# Fitting a minibinder to the strand edge of a bacterial thioesterase

The surface covered on this bacterial thioesterase consisted of an exposed β-strand edge, the start of a neighbouring helix and nearby loops. A 66-residue minibinder paired one of its own strands with that edge and laid a helix alongside. Every structure and outcome here is a computed prediction, untested by experiment.

Target sequence: MRFTIKQAVRFRDLDAMGHVNNATYFTYMEEARKEFFNHLLNCASPEDFPFVLAGISCNFSKPIQLKDKVLAVDLWLTHLGRKSFTFSYELYRPDEPSWVFATGESVQVFYDYQQNKSIEIPTDFKVKVQQYLGPKGKS

Starting binder sequence: SDDDNADWDREVEEPAPGGTLDGALALVQELIRAHFAGLTNIAMRIDLPLDEEGRYRVRIRVRRLN

Folding the sequences together gives this model.
Amino acid sequence: MRFTIKQAVRFRDLDAMGHVNNATYFTYMEEARKEFFNHLLNCASPEDFPFVLAGISCNFSKPIQLKDKVLAVDLWLTHLGRKSFTFSYELYRPDEPSWVFATGESVQVFYDYQQNKSIEIPTDFKVKVQQYLGPKGKS
Amino acid sequence: SDDDNADWDREVEEPAPGGTLDGALALVQELIRAHFAGLTNIAMRIDLPLDEEGRYRVRIRVRRLN
């Protein structure tokens, strides 16, 4: 299944042309990650996840404008490896889901900050995320 | 990966200020706003590799979508 949040478009998100700045799309994806981990851990702090971001990408298809007011962000897993996992994202109109603003991807690596090295994904994390594992839905 | 074989239109790579992750993330925002603002129908890929001294770098690659 996909995890979905609603993201308000704020006036401060806009560039001089009245479009959401491309950099802010990555902020929207970050908010989806934070909300997902709050949901997954049922009241745990999102700051407790011991992983680093290795990379992030976005395909920018349609501009987001203030008149859109709110957008939906879907987040799910498209890869679950030994030490790393991949989120995929879809940003779209809530009332018109075929109107896709952007798609994205991020790679997270489980990391032990005390030992300064990557670690294997814990089994309890793998179990908790299994229902969100799905196909590469970049289309 | 398939992205490594893609024809990228533009690429920038810079060391992160102070070599830190926080510096890298701030640089990403700055570079997007300076060089890639307002673009539609593009793919953007951001990598945050470490150099030989363990310092972060930022690599941004942009290509047109078909």

Substitutions always refer to the binder, and each design was built on, and compared with, the best design so far.

## 1. Phe36His

Binder Phe36, in the loop after the helix, hydrogen-bonded through its backbone to target Asn22. When Phe36His was modelled, predicted binding held about level. The smaller, more polar histidine only grazed Asn22, suggesting that the phenyl ring was not essential. The starting design was kept.

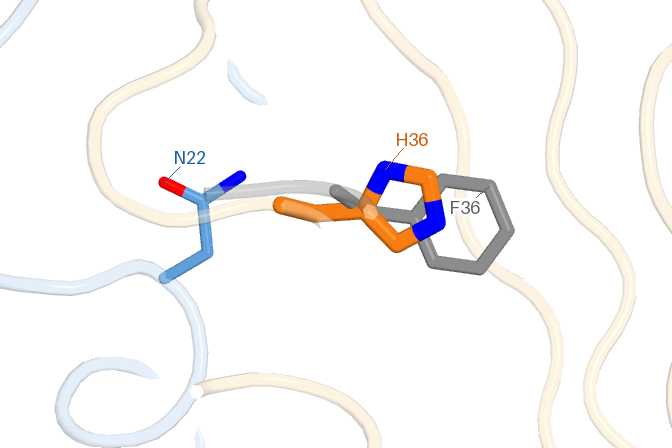
Phe36His beside target Asn22, with the old side chain gray, the new one orange and target residues blue. In every panel, a dashed line is a polar contact in that particular model; only those that persist from model to model count as bonds in the text.

## 2. Thr40Asn + Leu65Lys

Binder Thr40 rested against target Pro63, and binder Leu65 against target Asn59, both from loops. This variant was predicted to be a weaker binder and was dropped. Lys65 hydrogen-bonded to target Ser61, while Asn40 made no lasting contact. An exposed hydrogen bond competes with water and may not have repaid the lost packing.

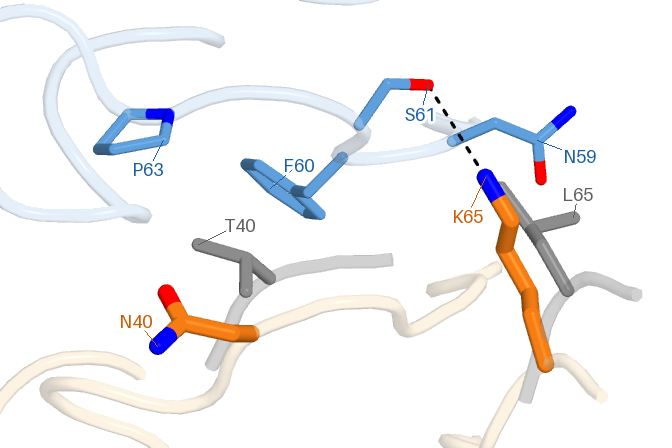
Thr40Asn + Leu65Lys near target Asn59, Phe60, Ser61 and Pro63.

## 3. Ile32Tyr + Leu48Phe

Ile32, in the binder helix, packed against target Asn22, Ala23 and Phe26; binder loop residue Leu48 shared a backbone hydrogen bond with target Ala54. Modelled in the complex, the variant seemed a weaker binder and was set aside.

Phe48 kept that bond and spread over target Leu53 to Ile56. Tyr32 reached target Asn21 and bonded to the Asn22 backbone, but left Phe26. Binder Asn41 also lost its backbone pairing with target Phe60, so the added bulk may have disturbed the fit.

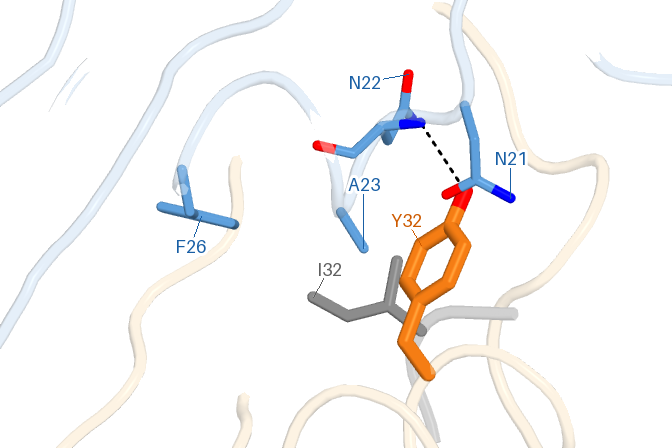
Ile32Tyr with target Asn21, Asn22, Ala23 and Phe26.

## 4. Leu39Phe + Ile46Leu

Binder loop residue Leu39 hydrogen-bonded through its backbone to target Asn22. Ile46, in the binder strand, paired with target Ile56 and packed against it and Phe26. With both substitutions in place, predicted binding was worse, and neither was kept. The contacts were unchanged and offered no explanation, although leucine generally suits a strand less well than β-branched isoleucine.

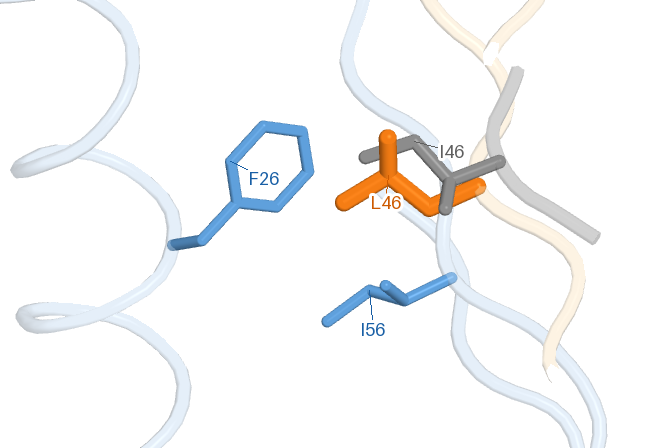
Ile46Leu next to target Phe26 and Ile56.

## 5. Tyr56Trp

Binder Tyr56 sat in a loop without steady contact with the target. Taken alone, Tyr56Trp was expected to bind more tightly, and it became the best design so far. Trp56 just reached target Val52. The larger indole may have covered some nonpolar surface, though so light a touch hardly explained the gain.

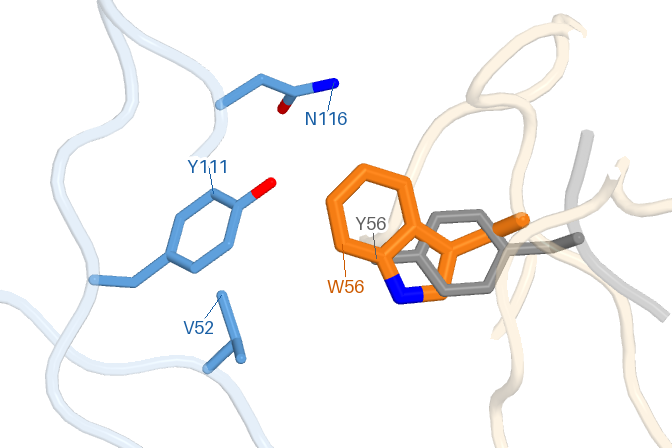
Tyr56Trp near target Val52, Tyr111 and Asn116.

## 6. Leu25Ile

Leu25, in the binder helix, brushed target Leu53. With Leu25Ile, computed binding worsened, so leucine stayed. Ile25 had no persistent target contact. Branching next to the backbone is less comfortable in a helix, and that change of shape may have cost both local stability and reach.

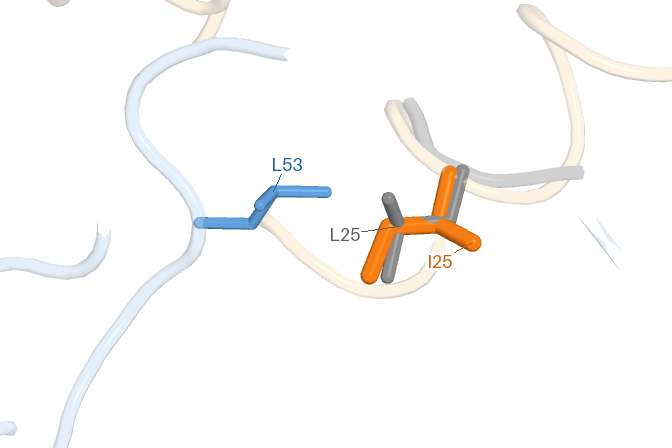
Leu25Ile opposite target Leu53.

## 7. Ile42Met + Leu48Tyr

Ile42, in the binder strand, paired with and packed against target Phe60. Binder Leu48 now lay against target Leu53 and Ala54, bonding to the latter's backbone. The variant was predicted to bind about equally well and was not adopted.

Both backbone bonds survived. Tyr48 added target Gly55, and Met42 stopped packing against Phe60, but binder Leu39 moved against Phe60 and target Asn22, perhaps compensating. Binder Gly38 replaced Phe36 in bonding to Asn22.

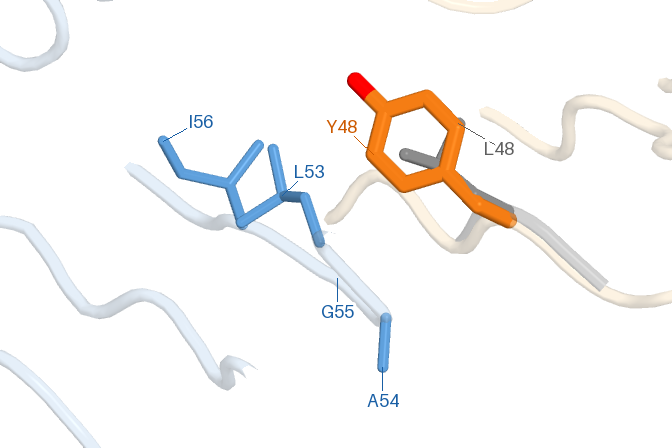
Leu48Tyr along target Leu53, Ala54, Gly55 and Ile56.

## 8. Leu48Trp

Binder Leu48 covered target Leu53 and Ala54 at the end of the strand pairing. The modelled Leu48Trp variant seemed no different as a binder, and leucine was retained. Trp48 extended to target Gly55 but lost the backbone bond to Ala54, while binder Gln29 gained a hydrogen bond to target Thr27. Gains and losses may have cancelled.

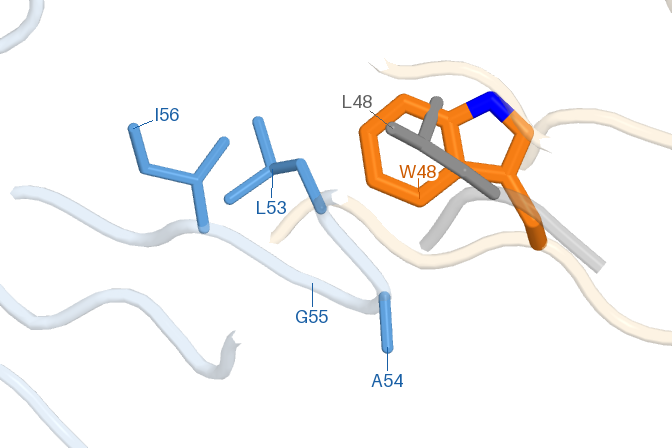
Leu48Trp over target Leu53, Ala54, Gly55 and Ile56.

## 9. Met44Phe

Met44, midway along the binder strand, packed against target Phe26 and Phe60 and paired with target Cys58. With Met44Phe in place, predicted binding was about the same, and methionine stayed. The binder, however, adopted a different pose: Phe44 touched target Asn22 and Phe60 and paired with the Phe60 backbone. The rigid ring may not have fitted the original arrangement.

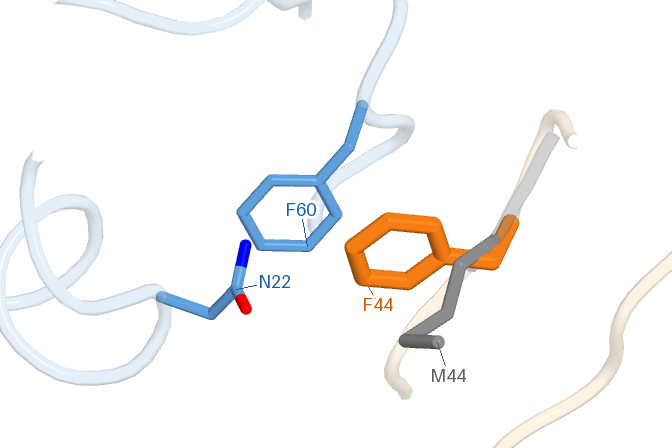
Met44Phe near target Asn22 and Phe60, with the old binder laid onto the new pose.

## 10. Met44Leu

Here binder Met44, with its contacts to target Phe26, Cys58 and Phe60, gave way to a branched side chain. On its own, Met44Leu was expected to bind less tightly and was discarded. Leu44 kept all the same partners, so the contacts did not explain the loss. Flexible methionine may simply have fitted the two rings more closely.

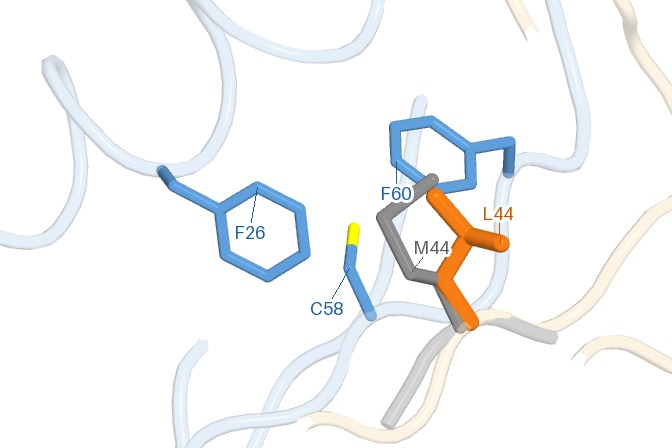
Met44Leu among target Phe26, Cys58 and Phe60.

## 11. Arg33Glu + Trp56Tyr

Arg33, in the binder helix, lay against target Asn21 and Ala23 and hydrogen-bonded to target Thr24; binder Trp56 grazed target Val52. Modelled binding worsened, and the pair was rejected. The shorter, oppositely charged Glu33 only brushed Ala23, while Tyr56 still grazed Val52. Lost arginine contacts could have contributed, but the design also undid a favourable substitution.

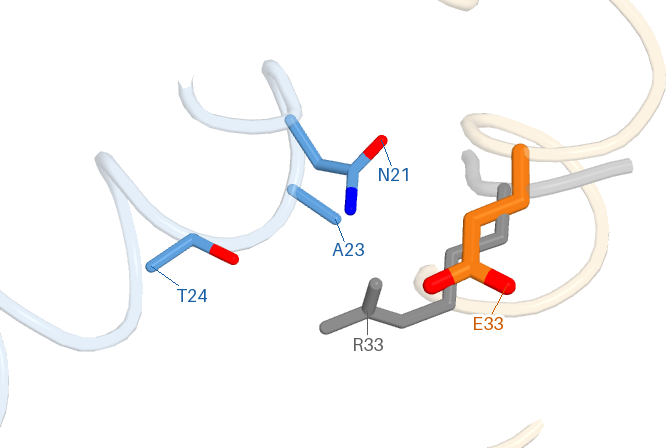
Arg33Glu facing target Asn21, Ala23 and Thr24.

## 12. Leu25Thr + Ala43Met

Binder Leu25 lightly touched target Leu53, and binder strand residue Ala43 lightly touched target Cys58 and Asn59. The variant was predicted to be a weaker binder and was not pursued. Met43 packed against Asn59, but Thr25 lost contact with the target. Like isoleucine, threonine is β-branched, so the helix may again have suffered, though a cost from Met43 could not be excluded.

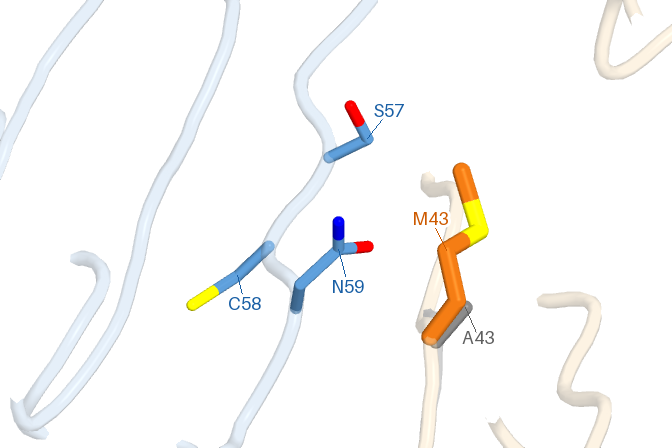
Ala43Met beside target Ser57, Cys58 and Asn59.

## 13. Ile42Gln + Trp56Ser

Binder Ile42 packed against and paired with target Phe60, while binder Trp56 skimmed target Val52. In the modelled complex, the variant seemed to bind about as well, and it was not carried forward.

Gln42 kept only the backbone bond, Ser56 had no steady partner, and binder Thr40 left target Pro63. As in design 7, binder Leu39 settled against target Asn22 and Phe60, and Gly38 took over Phe36's bond to Asn22. This rearrangement may have offset the losses, and evidently tryptophan was not indispensable.

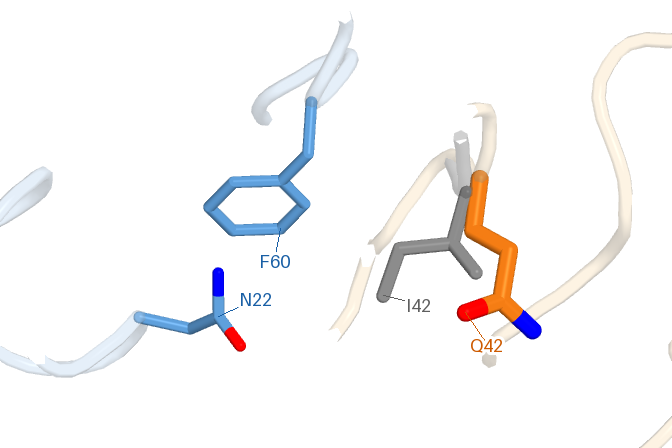
Ile42Gln near target Asn22 and Phe60.

## 14. Leu48Pro

Binder Leu48 provided both packing and a backbone bond at target Ala54. With Leu48Pro in place, predicted binding was far worse, and leucine remained. Pro48 only skimmed target Leu53 to Gly55, and binder Thr40 lost target Pro63.

Proline has no amide hydrogen to donate and constrains the backbone. Since Trp48 had lost the same bond harmlessly, the damage probably came from losing packing as well, or from distorting the chain.

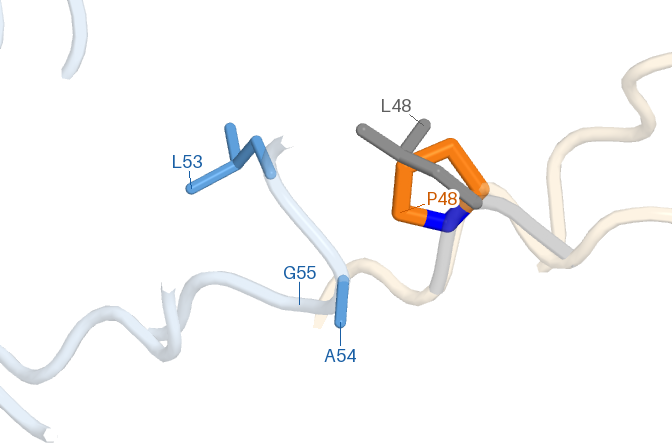
Leu48Pro beside target Leu53, Ala54 and Gly55.

## 15. Leu39Pro + Glu53Ser

Binder Leu39 bonded through its backbone to target Asn22, while binder loop residue Glu53 had no steady target contact. Together, the substitutions were expected to tighten binding, and both joined Trp56 in the best design so far.

Pro39 kept the bond, Ser53 remained out of contact, and binder Ala37 gained a backbone-to-backbone bond with Asn22. Proline may have stiffened the loop in a useful shape, but its effect was not separated from that of removing the glutamate's charge.

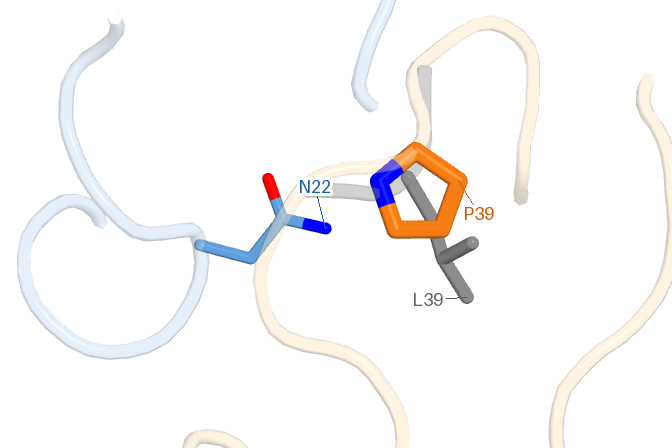
Leu39Pro next to target Asn22.

## 16. Ile42Val + Trp56Tyr

Binder Ile42 lay against target Phe60, and binder Trp56 now packed against target Val52. Computed binding became far worse, so neither substitution was kept. Val42 preserved both packing and pairing with Phe60, but Tyr56 lost contact, and binder Leu21 also left Val52. Uncovering Val52 was a plausible cause, although Ser56 had been tolerated in another setting and the shorter valine may have shared the blame.

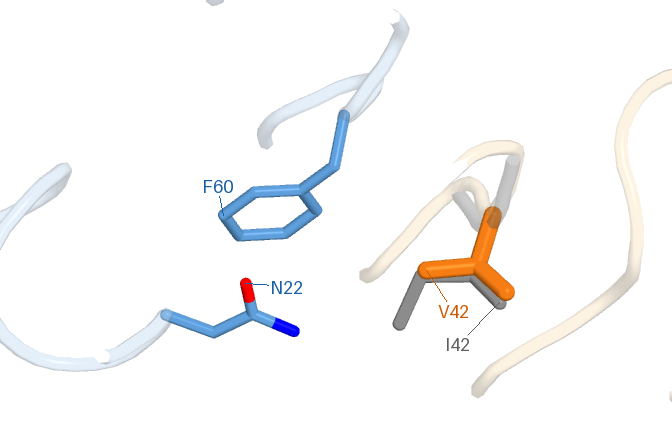
Ile42Val near target Asn22 and Phe60.

## 17. Leu21Tyr + Phe36His

Leu21, in the binder helix, packed against target Val52, and binder Phe36 bonded through its backbone to target Asn22. This variant was predicted to be a stronger binder and became the best design so far.

Tyr21 kept Val52 and added a hydrogen bond to the target Leu53 backbone, a pairing of nonpolar and polar roles that suits tyrosine. His36 packed against target Asn21 and Asn22 and hydrogen-bonded to Asn22. The binder's Ala37 and Gly38 backbones bonded to Asn22, as Ala37's earlier backbone-to-backbone bond and Pro39's bond were lost. Pro39 met target His19, while binder Gln29 lost a bond to target Ala23. Phe36His had been neutral in design 1, so the gain may have come from Tyr21, from histidine in the altered loop, or from both.

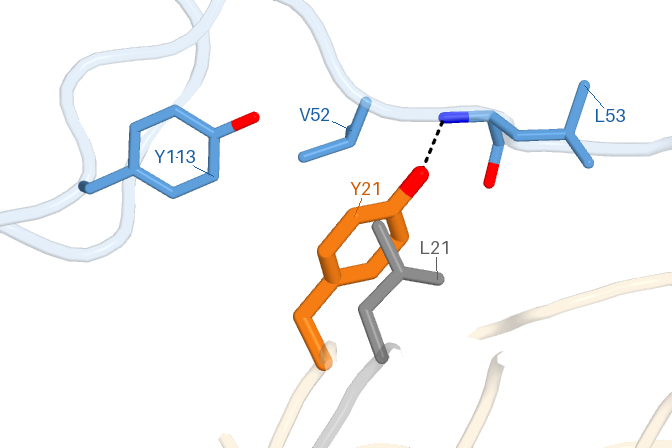
Leu21Tyr with target Val52, Leu53 and Tyr113.

## 18. Tyr21Leu + Pro39Leu

Binder Tyr21 engaged target Val52 and Leu53, and binder Pro39 packed against target His19 and Pro63. With both leucines restored, the modelled variant seemed a far weaker binder and was rejected.

Leu21 kept Val52 but had no hydroxyl for Leu53, and Leu39 only brushed target Asn22 and Phe60. Binder Thr40 regained Pro63, but His36 lost its packing and hydrogen bond. This suggested that histidine depended on the proline-shaped loop, though the two reversions were not tested separately.

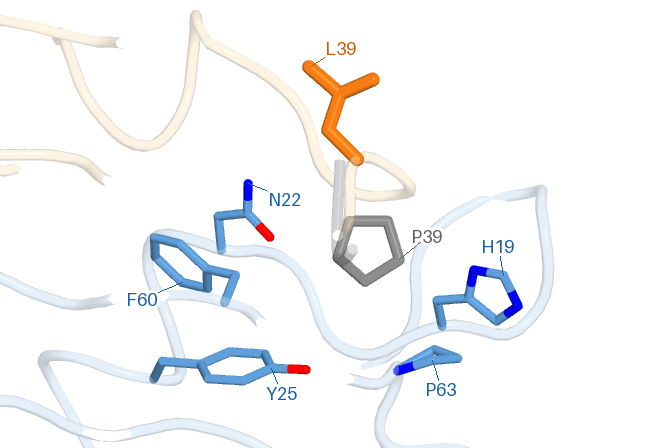
Pro39Leu among target His19, Asn22, Tyr25, Phe60 and Pro63.

## What this target wants from a binder

The best overall was design 17, carrying Leu21Tyr + Phe36His + Leu39Pro + Glu53Ser + Tyr56Trp. It was predicted to bind far better than the starting design, with a confidently modelled interface.

Final binder sequence: SDDDNADWDREVEEPAPGGTYDGALALVQELIRAHHAGPTNIAMRIDLPLDESGRWRVRIRVRRLN

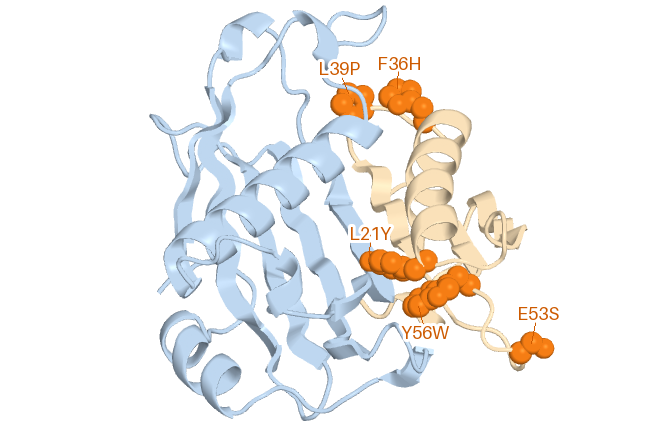
The final complex, with the target pale blue, the binder pale orange and side chains that differ from the start as orange spheres.

The predictions favoured a binder strand whose residues 41, 42, 44, 46 and 48 paired with the target backbone between Ala54 and Phe60. Nonpolar side chains covered the adjoining surface: binder Ile32, Met44 and Ile46 met target Phe26, and Ile42 and Met44 met target Phe60. Position 48 accepted leucine or a large aromatic, and position 42 tolerated methionine or glutamine in paired substitutions where the nearby loop rearranged.

Around target Asn22, the models favoured a loop offering hydrogen bonds, with polar His36 and rigid Pro39. Near target Val52 they favoured aromatics: binder Tyr21, which also bonded to the target Leu53 backbone, and binder Trp56, which finally reached target Tyr111 too.

The predictions argued most clearly against proline at binder position 48, leucine at 44, β-branching at 25 and a return to tyrosine at 56. Tyr32, Glu33, Asn40 and Leu46 appeared only in unfavourable pairs, so they were suspect without being individually at fault.